Reading an interface step by step: a nanobody against a VOC family protein

The target is a VOC family protein, or perhaps one domain of it; the family is named for the vicinal oxygen chelate fold. The binder is a nanobody, a single antibody domain that reaches its target mainly through three loops, CDR1, CDR2 and CDR3. The site poses a mixed chemical problem. Target residues R58, R59, R72 and R127 carry positive charge, D56 and E65 carry negative charge, and S62, Q66 and T130 are polar but uncharged. Only a little greasy surface, such as L131, lies among them. How should a binder cover so much charge and polarity without leaving it unsatisfied?

Target sequence: MTARAIALAPARDCGQGARVTTEPSIHPAPATPAPTTPAPTTPALRWQCVCFDSTDPRRIGSFWEQALGWRRTYDTDDEVVLEPPEGSREDGVSPDILFLRVPEQKSTKNRLHIDLRPTDQGAEVARLETLGAVRADVGQGDDQTWVVLADPDGNEFCVLRAFTDDELADG

Starting binder sequence: QVQLVESGGGLVQPGRSLRLSCAASGYDFSYFAMAWYRQAPGKQRELVASIGPFGTTNYADSVKGRFTISRDNGKNTVYLQMNSLKPEDTAVYYCNVYYTSYWGQGTQVTVSS

Co-folded model of the target and the binder:
């Protein structure tokens, strides 16, 4: 049921239909200007996915599934996809997370990482440690407001401080 | 199809012990943290204990020192050893893949003097 209902293409769809018009532009009579519709001035890109390479996509995908509470929408030895819960504030906003099989393990500190905003930093760090995260030292020192963790594949990420009540009210 | 089947509940006198089991299937059990929750009548479901895939455990304050969560990855089973049971432990106990929507149907534990 689930395998047939969940097509692979939407999670990895790179081909939003680009269209080339073939209409002749030759008008012998004066063309009426289009009413006030300007050409688009915003980029036409969407951040579709964040992809993690892993030697075991199911193992690392299981950690992030439990960490974020996201739904697993694709599940093979070579690829796992997580998507936000339907109706959540992340649904339609946050990119999907993909885990893709590669043969090589991580060898150096990542140069890209995820920051997570908790409602209670201490509680969420403890929960993530139960799931298999470990504290990491990448030179940040002891006086920071964020906590650096590594996932079970050694990918570094940050758990930020919680917003104050004033910050939530202003938003 | 994720399935979680709890067993081992029953009626016991205060001070006695029970051991709950949760047999899991349909997923890579050894990769997931597991948890026991309980719900007494008229109350919200509460976390009792959790166990990570690498063995890290956590307990609600009300059960620390009395309950022990453990797992056997070879049998795809998580356990809750409940010692020194009190009437306040009376509840339906649920197995859960921690922080997911996968739940067992629950097993009743009644501690009655």
């Amino acid at each position: 049921m689930t395998a047939r209902a969940i097509a692979l293409a939407p999670a990895r769809d790179c081909g939003q239909g680009a269209r080339v018009t073939t209409e002749p532009s030759i008008h012998p009579a004066p063309a009426t200007p289009a009413p006030t519709t300007p050409a688009p001035t915003t980029p036409a890109l969407r951040w579709q996915c964040v992809c993690f390479d892993s030697t075991d996509p199911r193992r690392i995908g299981s950690f992030w599934e439990q960490a974020l509470g996201w739904r697993r929408t694709y599940d093979t030895d070579d690829e796992v996809v997580l998507e936000p819960p339907e109706g959540s504030r992340e649904d339609g906003v946050s990119p999907d997370i993909l885990f893709l099989r590669v043969p090589e393990q991580k060898s150096t500190k990542n140069r890209l990482h995820i920051d997570l905003r908790p409602t209670d930093q201490g509680a969420e760090v403890a929960r993530l440690e139960t799931l298999g995260a470990v504290r990491a030292d990448v030179g940040q020192g002891d006086d920071q407001t964020w906590v650096v963790l590594a996932d079970p594949d050694g990918n570094e990420f940050c758990v930020l401080r919680a917003f104050t009540d004033d910050e939530l009210a202003d938003g | 199809q994720v399935q979680l089947v709890e067993s081992g509940g029953g009626l016991v006198q205060p001070g006695r012990s029970l051991r709950l089991s949760c047999a899991a299937s349909g997923y890579d059990f050894s990769y997931f943290a597991m948890a026991w929750y309980r719900q007494a009548p008229g109350k919200q479901r509460e976390l009792v204990a959790s166990i990570g895939p690498f063995g890290t455990t956590n307990y609600a304050d009300s059960v620390k020192g009395r309950f022990t969560i453990s797992r056997d990855n070879g049998k795809n089973t998580v356990y809750l050893q409940m010692n020194s049971l009190k009437p306040e432990d009376t509840a339906v106990y649920y197995c859960n893949v921690y922080y997911t929507s996968y739940w067992g149907q629950g097993t009743q534990v009644t501690v009655s003097s």

Numbering is sequential along each chain as shown, not an antibody scheme. Structures and outcomes alike are computed, not measured: each verdict on binding rests on how a structure prediction model rates the interface. Every step below changes the running best, which at first is the starting binder.

1. Binder Y31, in CDR1, hydrogen-bonds to target D56 and lies against target R58 and R59. What does the replacement Y31->P do, trading a large aromatic side chain for a small, rigid one?
Result: No real difference is computed, and the running best stays as it is. P31 touches target R59 and S62, with a backbone hydrogen bond to S62. Nearby, binder Y27 picks up hydrogen bonds to target R72 and D75. These new contacts may make up for the lost bond to D56.

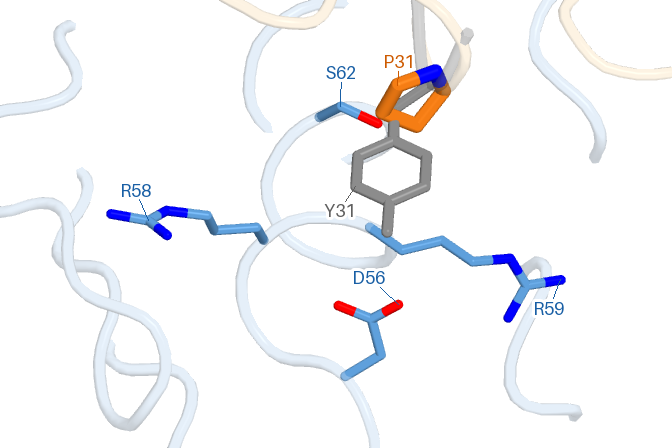
Close-up of Y31->P, with the old side chain in gray, the new one in orange and target residues D56, R58, R59 and S62 in blue. In every panel, a dashed line is a polar contact in that particular model; the description keeps to bonds found in a majority of the models.

2. Next along CDR1, binder F32 rests its ring against target S62, E65 and Q66. Can a flexible, unbranched side chain do the same work, as in F32->M?
Result: The two designs come out level in silico, so the replacement is not carried forward. M32 still covers target S62 and Q66 but no longer E65, while binder Y27 gains a hydrogen bond to target R72. Methionine is also large and hydrophobic, which probably explains why so little changes.

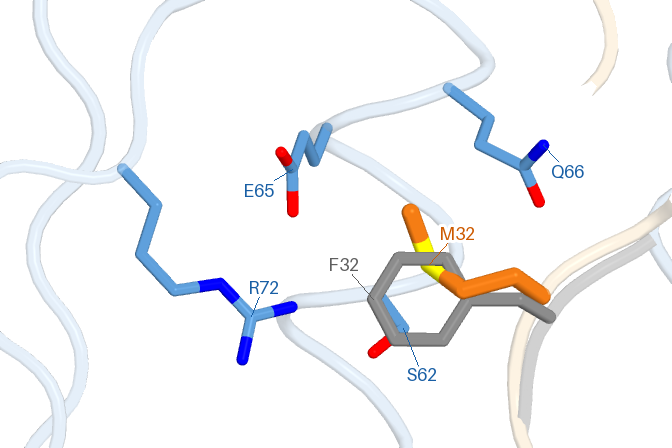
Close-up of F32->M, with target residues S62, E65, Q66 and R72.

3. The same binder residue, F32, can also be made small and polar. Given that its ring covers target S62, E65 and Q66, what follows from F32->S?
Result: The new design is less likely to bind, by the model, and the running best is kept. S32 has only marginal contact with target S62 and Q66. Binder Y27 forms a hydrogen bond to target E65, but that does not rescue the prediction. The likely reason is size: serine is too short to replace the surface that phenylalanine covers.

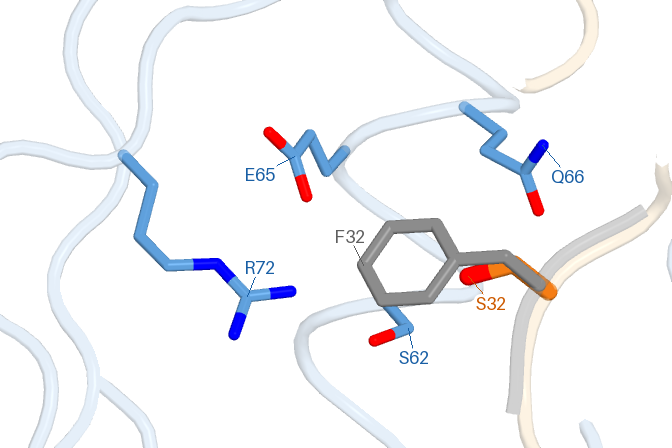
Close-up of F32->S, with target residues S62, E65, Q66 and R72.

4. In CDR3, binder Y98 makes a backbone hydrogen bond to target Q66, and its side chain lies against target R127. An acid placed near an arginine sounds attractive on charge alone. Does Y98->D pay off?
Result: It is computed to be strongly unfavorable and is dropped. The model gives no trustworthy placement for D98, so no new contacts can be read. One inference is that opposite charge does not make up for the lost aromatic bulk.

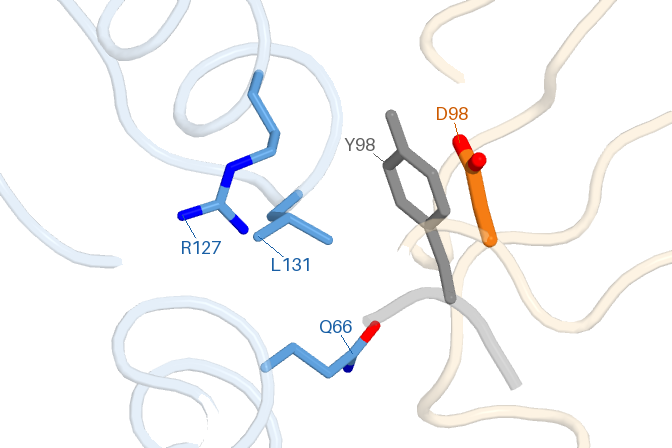
Close-up of Y98->D, with target residues Q66, R127 and L131.

5. Back at binder position 32, the running best still has phenylalanine against target S62, E65 and Q66. The replacement F32->Y keeps the ring and adds one hydroxyl group. Does that small polar addition matter here?
Result: Yes, in silico: the new design outperforms its parent and becomes the running best. Y32 keeps all three of the old contacts and adds hydrogen bonds to target E65 and R72. Binder Y31 also gains a backbone hydrogen bond to target S62. The hydroxyl probably helps by giving these charged neighbors a polar partner while the ring still covers the surface.

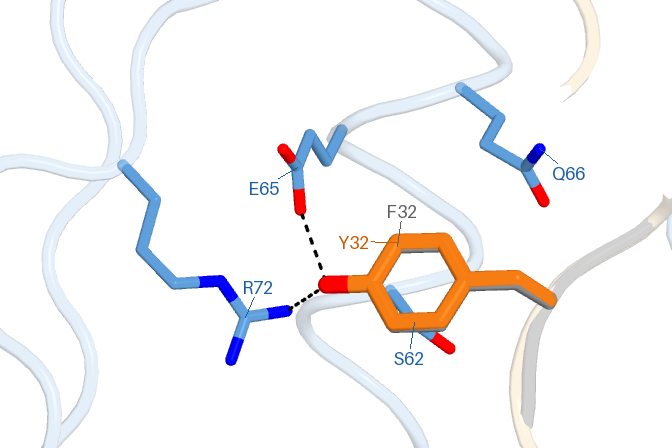
Close-up of F32->Y, with target residues S62, E65, Q66 and R72.

6. Binder G52, in CDR2, has no side chain and only grazes target T130. Is there anything to gain from a small hydroxyl there, as in G52->S?
Result: The model rates the new design far less likely to bind, and the running best stands. S52 is not placed with any confidence, so the contacts do not explain the drop. It may be that this spot has little tolerance for even a small side chain, or needs glycine's flexibility, but that is a guess.

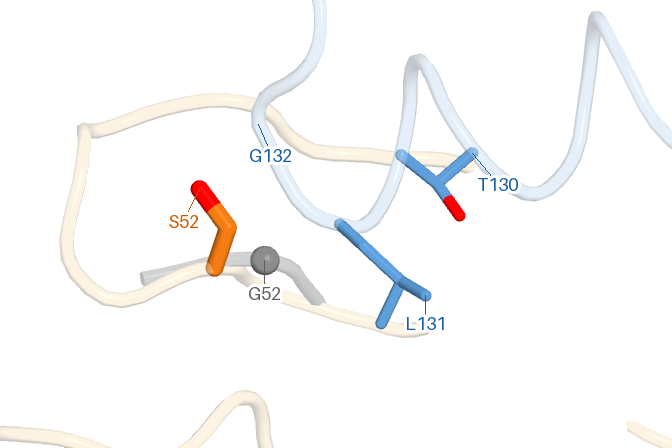
Close-up of G52->S, with target residues T130, L131 and G132.

7. Binder Y98 still has its backbone hydrogen bond to target Q66 and its side chain against target R127. If hydrophobic character were all that counted, a branched aliphatic residue might serve. What does Y98->I give?
Result: It underperforms by a wide margin in silico and is set aside. Again the model offers no dependable position for the new residue. Isoleucine is hydrophobic but smaller than tyrosine and not aromatic, and this is the likeliest source of the loss.

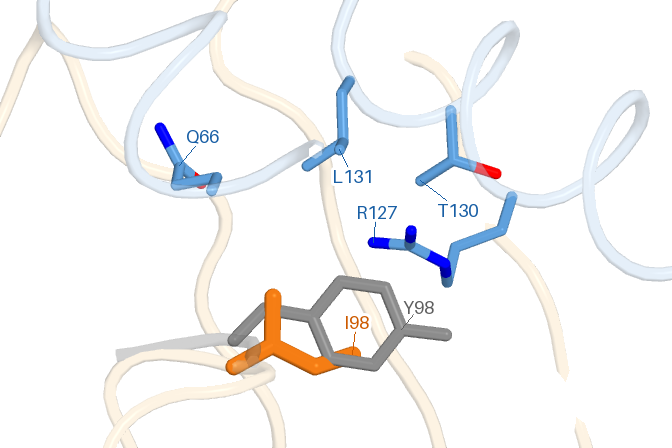
Close-up of Y98->I, with target residues Q66, R127, T130 and L131.

8. Its CDR3 neighbor, binder Y99, also lies against target R127. Can a compact hydrophobic residue hold that place, as in Y99->V?
Result: The replacement is computed to be highly unfavorable, and the running best does not change. Yet V99 touches both target Q66 and R127, and binder Y98 gains contact with target L131. The hydrogen bond from binder N58 to target T130 disappears. Counting neighbors would not foretell this result; the loss of a large aromatic surface beside arginine is a plausible cause.

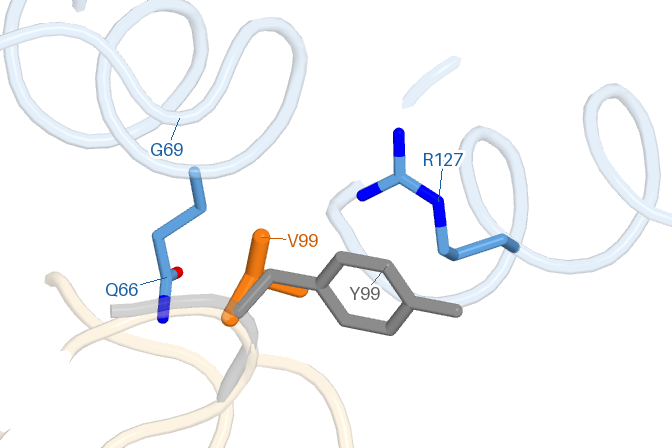
Close-up of Y99->V, with target residues Q66, G69 and R127.

9. In the running best, binder Y31 hydrogen-bonds to target D56, lies against target R58 and R59, and makes a backbone hydrogen bond to target S62. What remains after Y31->V?
Result: The new design is less likely to bind, by the model, so Y31 stays. V31 keeps the backbone bond to target S62 and touches R59 and S62, but the bond to D56 and the contact with R58 are gone. Binder N58 also loses its hydrogen bond to target T130. Valine has no polar group to offer D56, which may contribute. Proline lacks one too and broke even, but it was tried with F32 in place and came with new Y27 contacts.

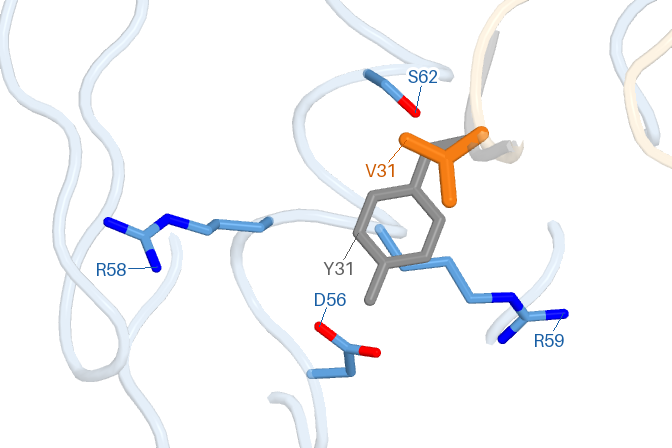
Close-up of Y31->V, with target residues D56, R58, R59 and S62.

10. Binder A33 ends this stretch of CDR1 contacts with a backbone hydrogen bond to target Q66. Since its side chain is tiny, does it matter if the residue becomes proline, A33->P?
Result: It matters greatly in silico: the design falls far behind and is rejected. P33 touches target L131, but its backbone bond to Q66 is lost. Around it, Y31 loses its bond to target D56, and Y32 loses its bond to E65 and its contact with S62. Proline's rigid ring limits what the backbone can do, which probably upsets the loop.

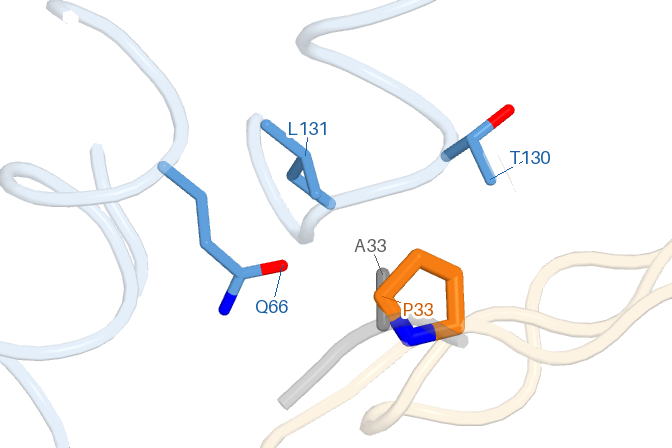
Close-up of A33->P, with target residues Q66, T130 and L131.

11. Binder Y98 combines a backbone hydrogen bond to target Q66 with side-chain contact to target R127. What if the aromatic side chain grows, as in Y98->W?
Result: This is computed to be favorable, and the new design becomes the running best. W98 keeps the backbone bond to target Q66 and the contact with R127, then extends to target T130 and L131. The larger aromatic surface probably accounts for the gain, since it covers more of the target without giving up either earlier contact.

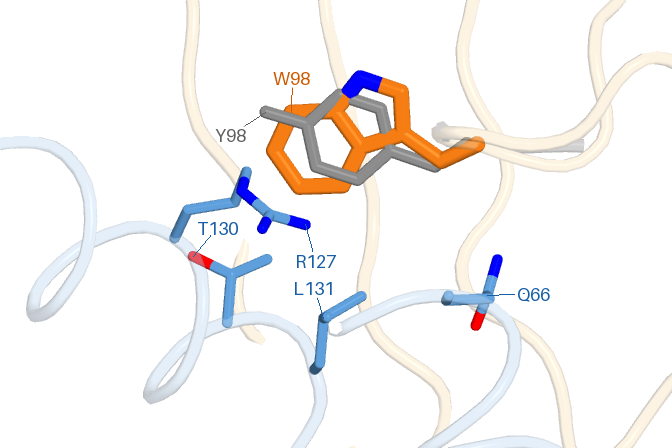
Close-up of Y98->W, with target residues Q66, R127, T130 and L131.

12. With W98 in place, binder Y99 lies against both target Q66 and R127. Leucine is larger than valine, so does Y99->L come closer to filling the role?
Result: No; the model again puts the new design far behind, and Y99 is retained. L99 still touches target R127 but not Q66. Binder Y31 loses its hydrogen bond to target D56 and its backbone bond to S62, and N58 loses its bond to T130. Aliphatic bulk seems a poor substitute for an aromatic ring here.

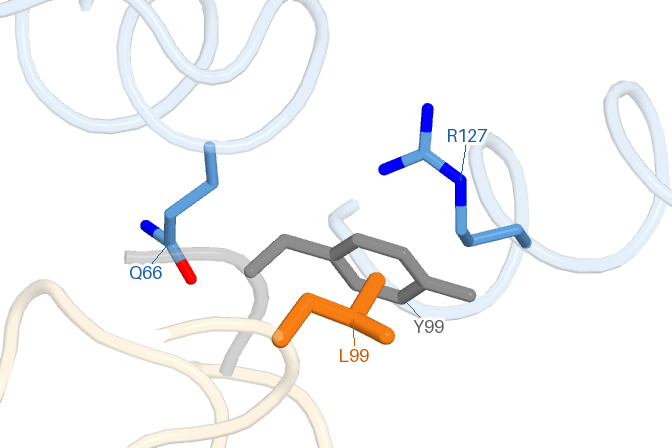
Close-up of Y99->L, with target residues Q66 and R127.

13. Binder Y99 touches target Q66 and the positively charged R127. Would a negative charge suit that arginine better, as in Y99->D?
Result: The design is much less likely to bind, by the model, and is not adopted. D99 has only slight contact with target R127. Elsewhere, Y32 loses its hydrogen bond to target R72, and W98 loses its backbone bond to Q66. The short acid likely gives up too much surface for its charge to repay.

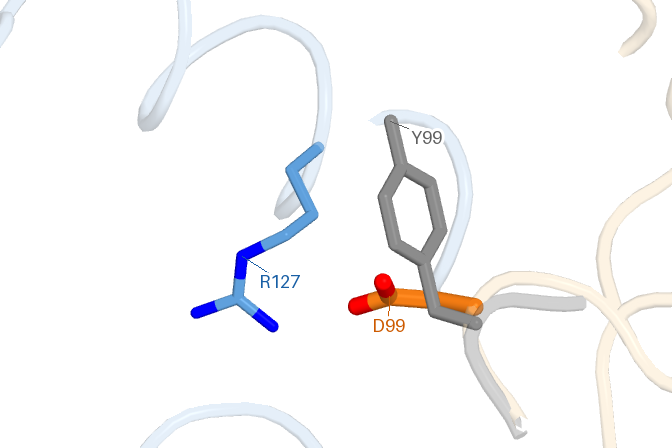
Close-up of Y99->D, with the old binder laid onto the new pose and target residue R127 shown.

14. Binder Y32 now lies against target S62, E65 and Q66 and hydrogen-bonds to E65 and R72. How much rests on this side chain? Y32->A removes nearly all of it.
Result: The replacement underperforms in silico, though not drastically, and Y32 is kept. A32 has only faint contact with target Q66. Other binder residues fill in: Y27 bonds to target E65, D28 meets R58, and T100 meets E65. Even so, Y31 loses its backbone bond to S62, and W98 its contact with L131. The missing ring and hydroxyl are the probable cause.

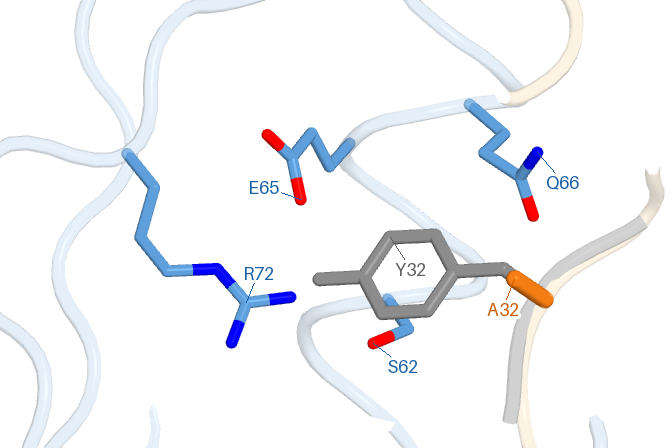
Close-up of Y32->A, with target residues S62, E65, Q66 and R72.

15. Perhaps a modest hydrophobic side chain is enough at binder position 32, where tyrosine covers target S62, E65 and Q66 and bonds to E65 and R72. What does Y32->V show?
Result: It is computed to be unfavorable, and the running best holds. V32 touches only target Q66, and both side-chain hydrogen bonds are gone. T100 gains contact with target E65, while Y31 loses its backbone bond to S62. Valine is smaller than tyrosine and cannot hydrogen-bond through its side chain, which fits the drop.

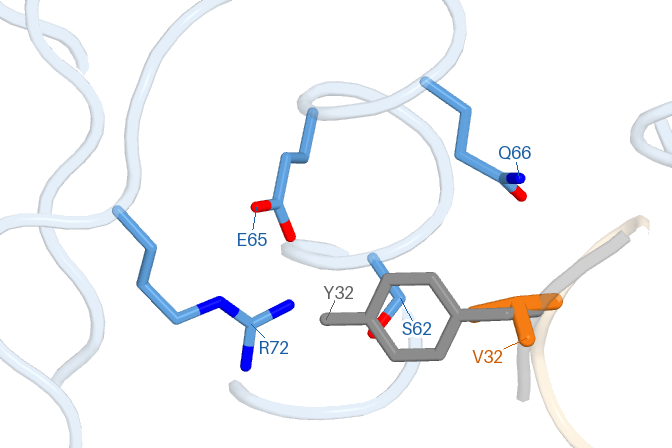
Close-up of Y32->V, with target residues S62, E65, Q66 and R72.

16. Binder Y99, against target Q66 and R127, can also be cut back to a single methyl group. What does Y99->A cost?
Result: A great deal, by the model, and the replacement is discarded. A99 still touches target Q66 but no longer R127, and binder N58 loses its hydrogen bond to target T130. The likely reason is simply the lost aromatic surface.

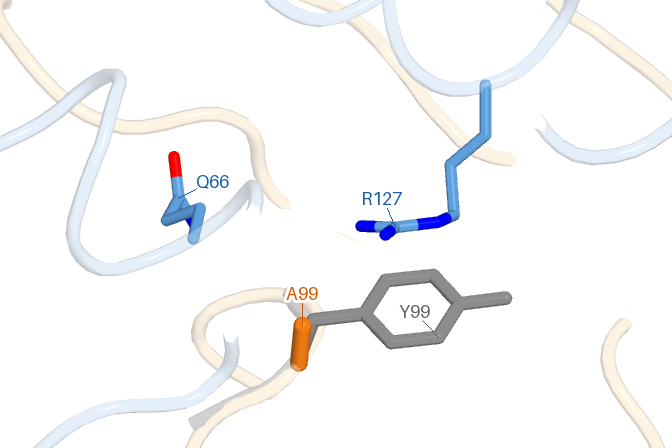
Close-up of Y99->A, with target residues Q66 and R127.

17. Binder W98 makes a backbone hydrogen bond to target Q66 and covers target R127, T130 and L131. Since L131 is itself greasy, could a leucine do as well, as in W98->L?
Result: The new design is far less likely to bind, by the model, and W98 stays. L98 has only a trace of contact with target T130, and the backbone bond to Q66 is lost. CDR1 changes as well: Y31 loses its bond to target D56, and Y32 loses its bond to E65. Leucine is smaller and not aromatic, so it probably cannot cover this mixed patch.

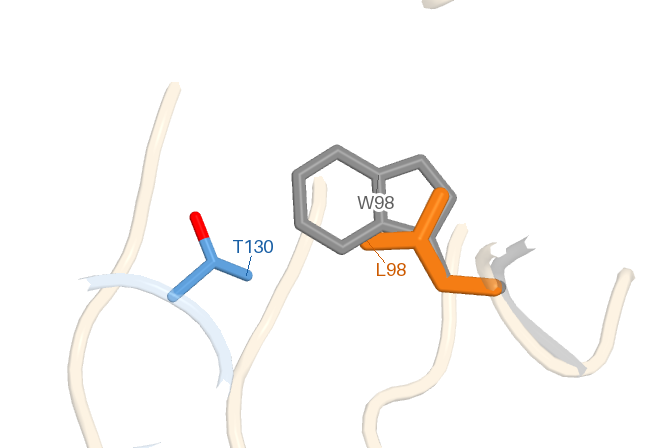
Close-up of W98->L, with the old binder laid onto the new pose and target residue T130 shown.

18. One more aliphatic side chain goes in at binder position 32, where tyrosine contacts target S62, E65 and Q66 and bonds to E65 and R72. Does the extra size of isoleucine over valine help in Y32->I?
Result: Not enough: the design is less likely to bind, by the model, and is not carried forward. I32 has just slight contact with target S62 and Q66. Y27 gains a hydrogen bond to target E65, but Y31 loses its backbone bond to S62, and W98 its contact with L131. As with valine, the absence of a polar group is a likely part of the cause.

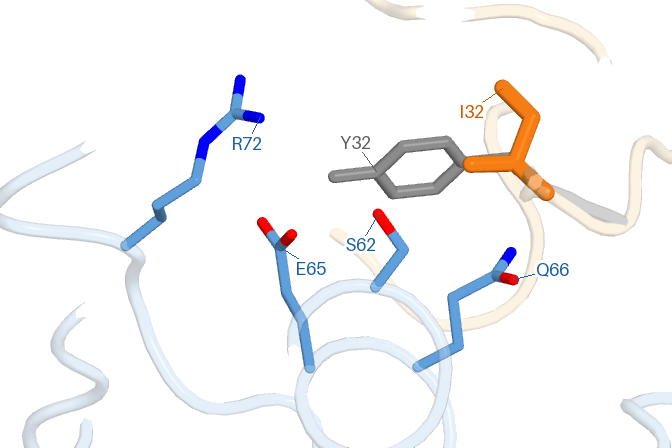
Close-up of Y32->I, with target residues S62, E65, Q66 and R72.

The overall best is therefore the design from step 11, which differs from the starting binder by F32->Y and Y98->W. It is predicted to bind far better than the start, though the model is only moderately confident in its interface.

Final binder sequence: QVQLVESGGGLVQPGRSLRLSCAASGYDFSYYAMAWYRQAPGKQRELVASIGPFGTTNYADSVKGRFTISRDNGKNTVYLQMNSLKPEDTAVYYCNVWYTSYWGQGTQVTVSS

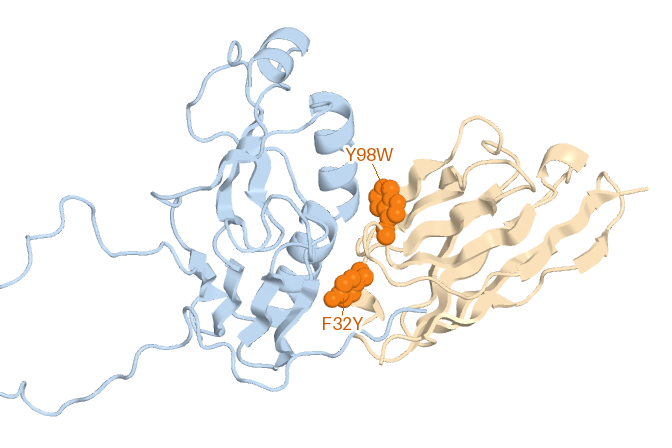
The whole final complex, with the target in pale blue, the binder in pale orange and the side chains that differ from the start as orange spheres.

What does this target want from a binder? The predictions favor aromatic side chains that also handle polar neighbors. At binder position 32, tyrosine does best: its ring covers target S62, E65 and Q66, and it hydrogen-bonds to E65 and R72. Phenylalanine and methionine are level with each other but lack those bonds, and serine, alanine, valine and isoleucine each fall behind the running best they were tried in.

At binder position 98, near target R127, T130 and L131, the predictions favor a large aromatic residue, with tryptophan ahead of tyrosine. Aspartate, isoleucine and leucine all do far worse. At position 99, beside target Q66 and R127, tyrosine is best of those tried, and valine, leucine, alanine and aspartate all cost heavily. An acid facing R127 is thus worth avoiding at both positions, however sensible the charge pairing looks.

Two small residues also deserve care. Replacing A33 with proline is predicted to be very harmful, as is replacing G52 with serine, though each rests on a single test. Position 31 is less settled: tyrosine, with its bond to target D56, beats valine, but proline matched it in the earlier background. Binder residues P53, F54, T56 and N58 also touch the target in the final model, but none was varied, so their importance remains open.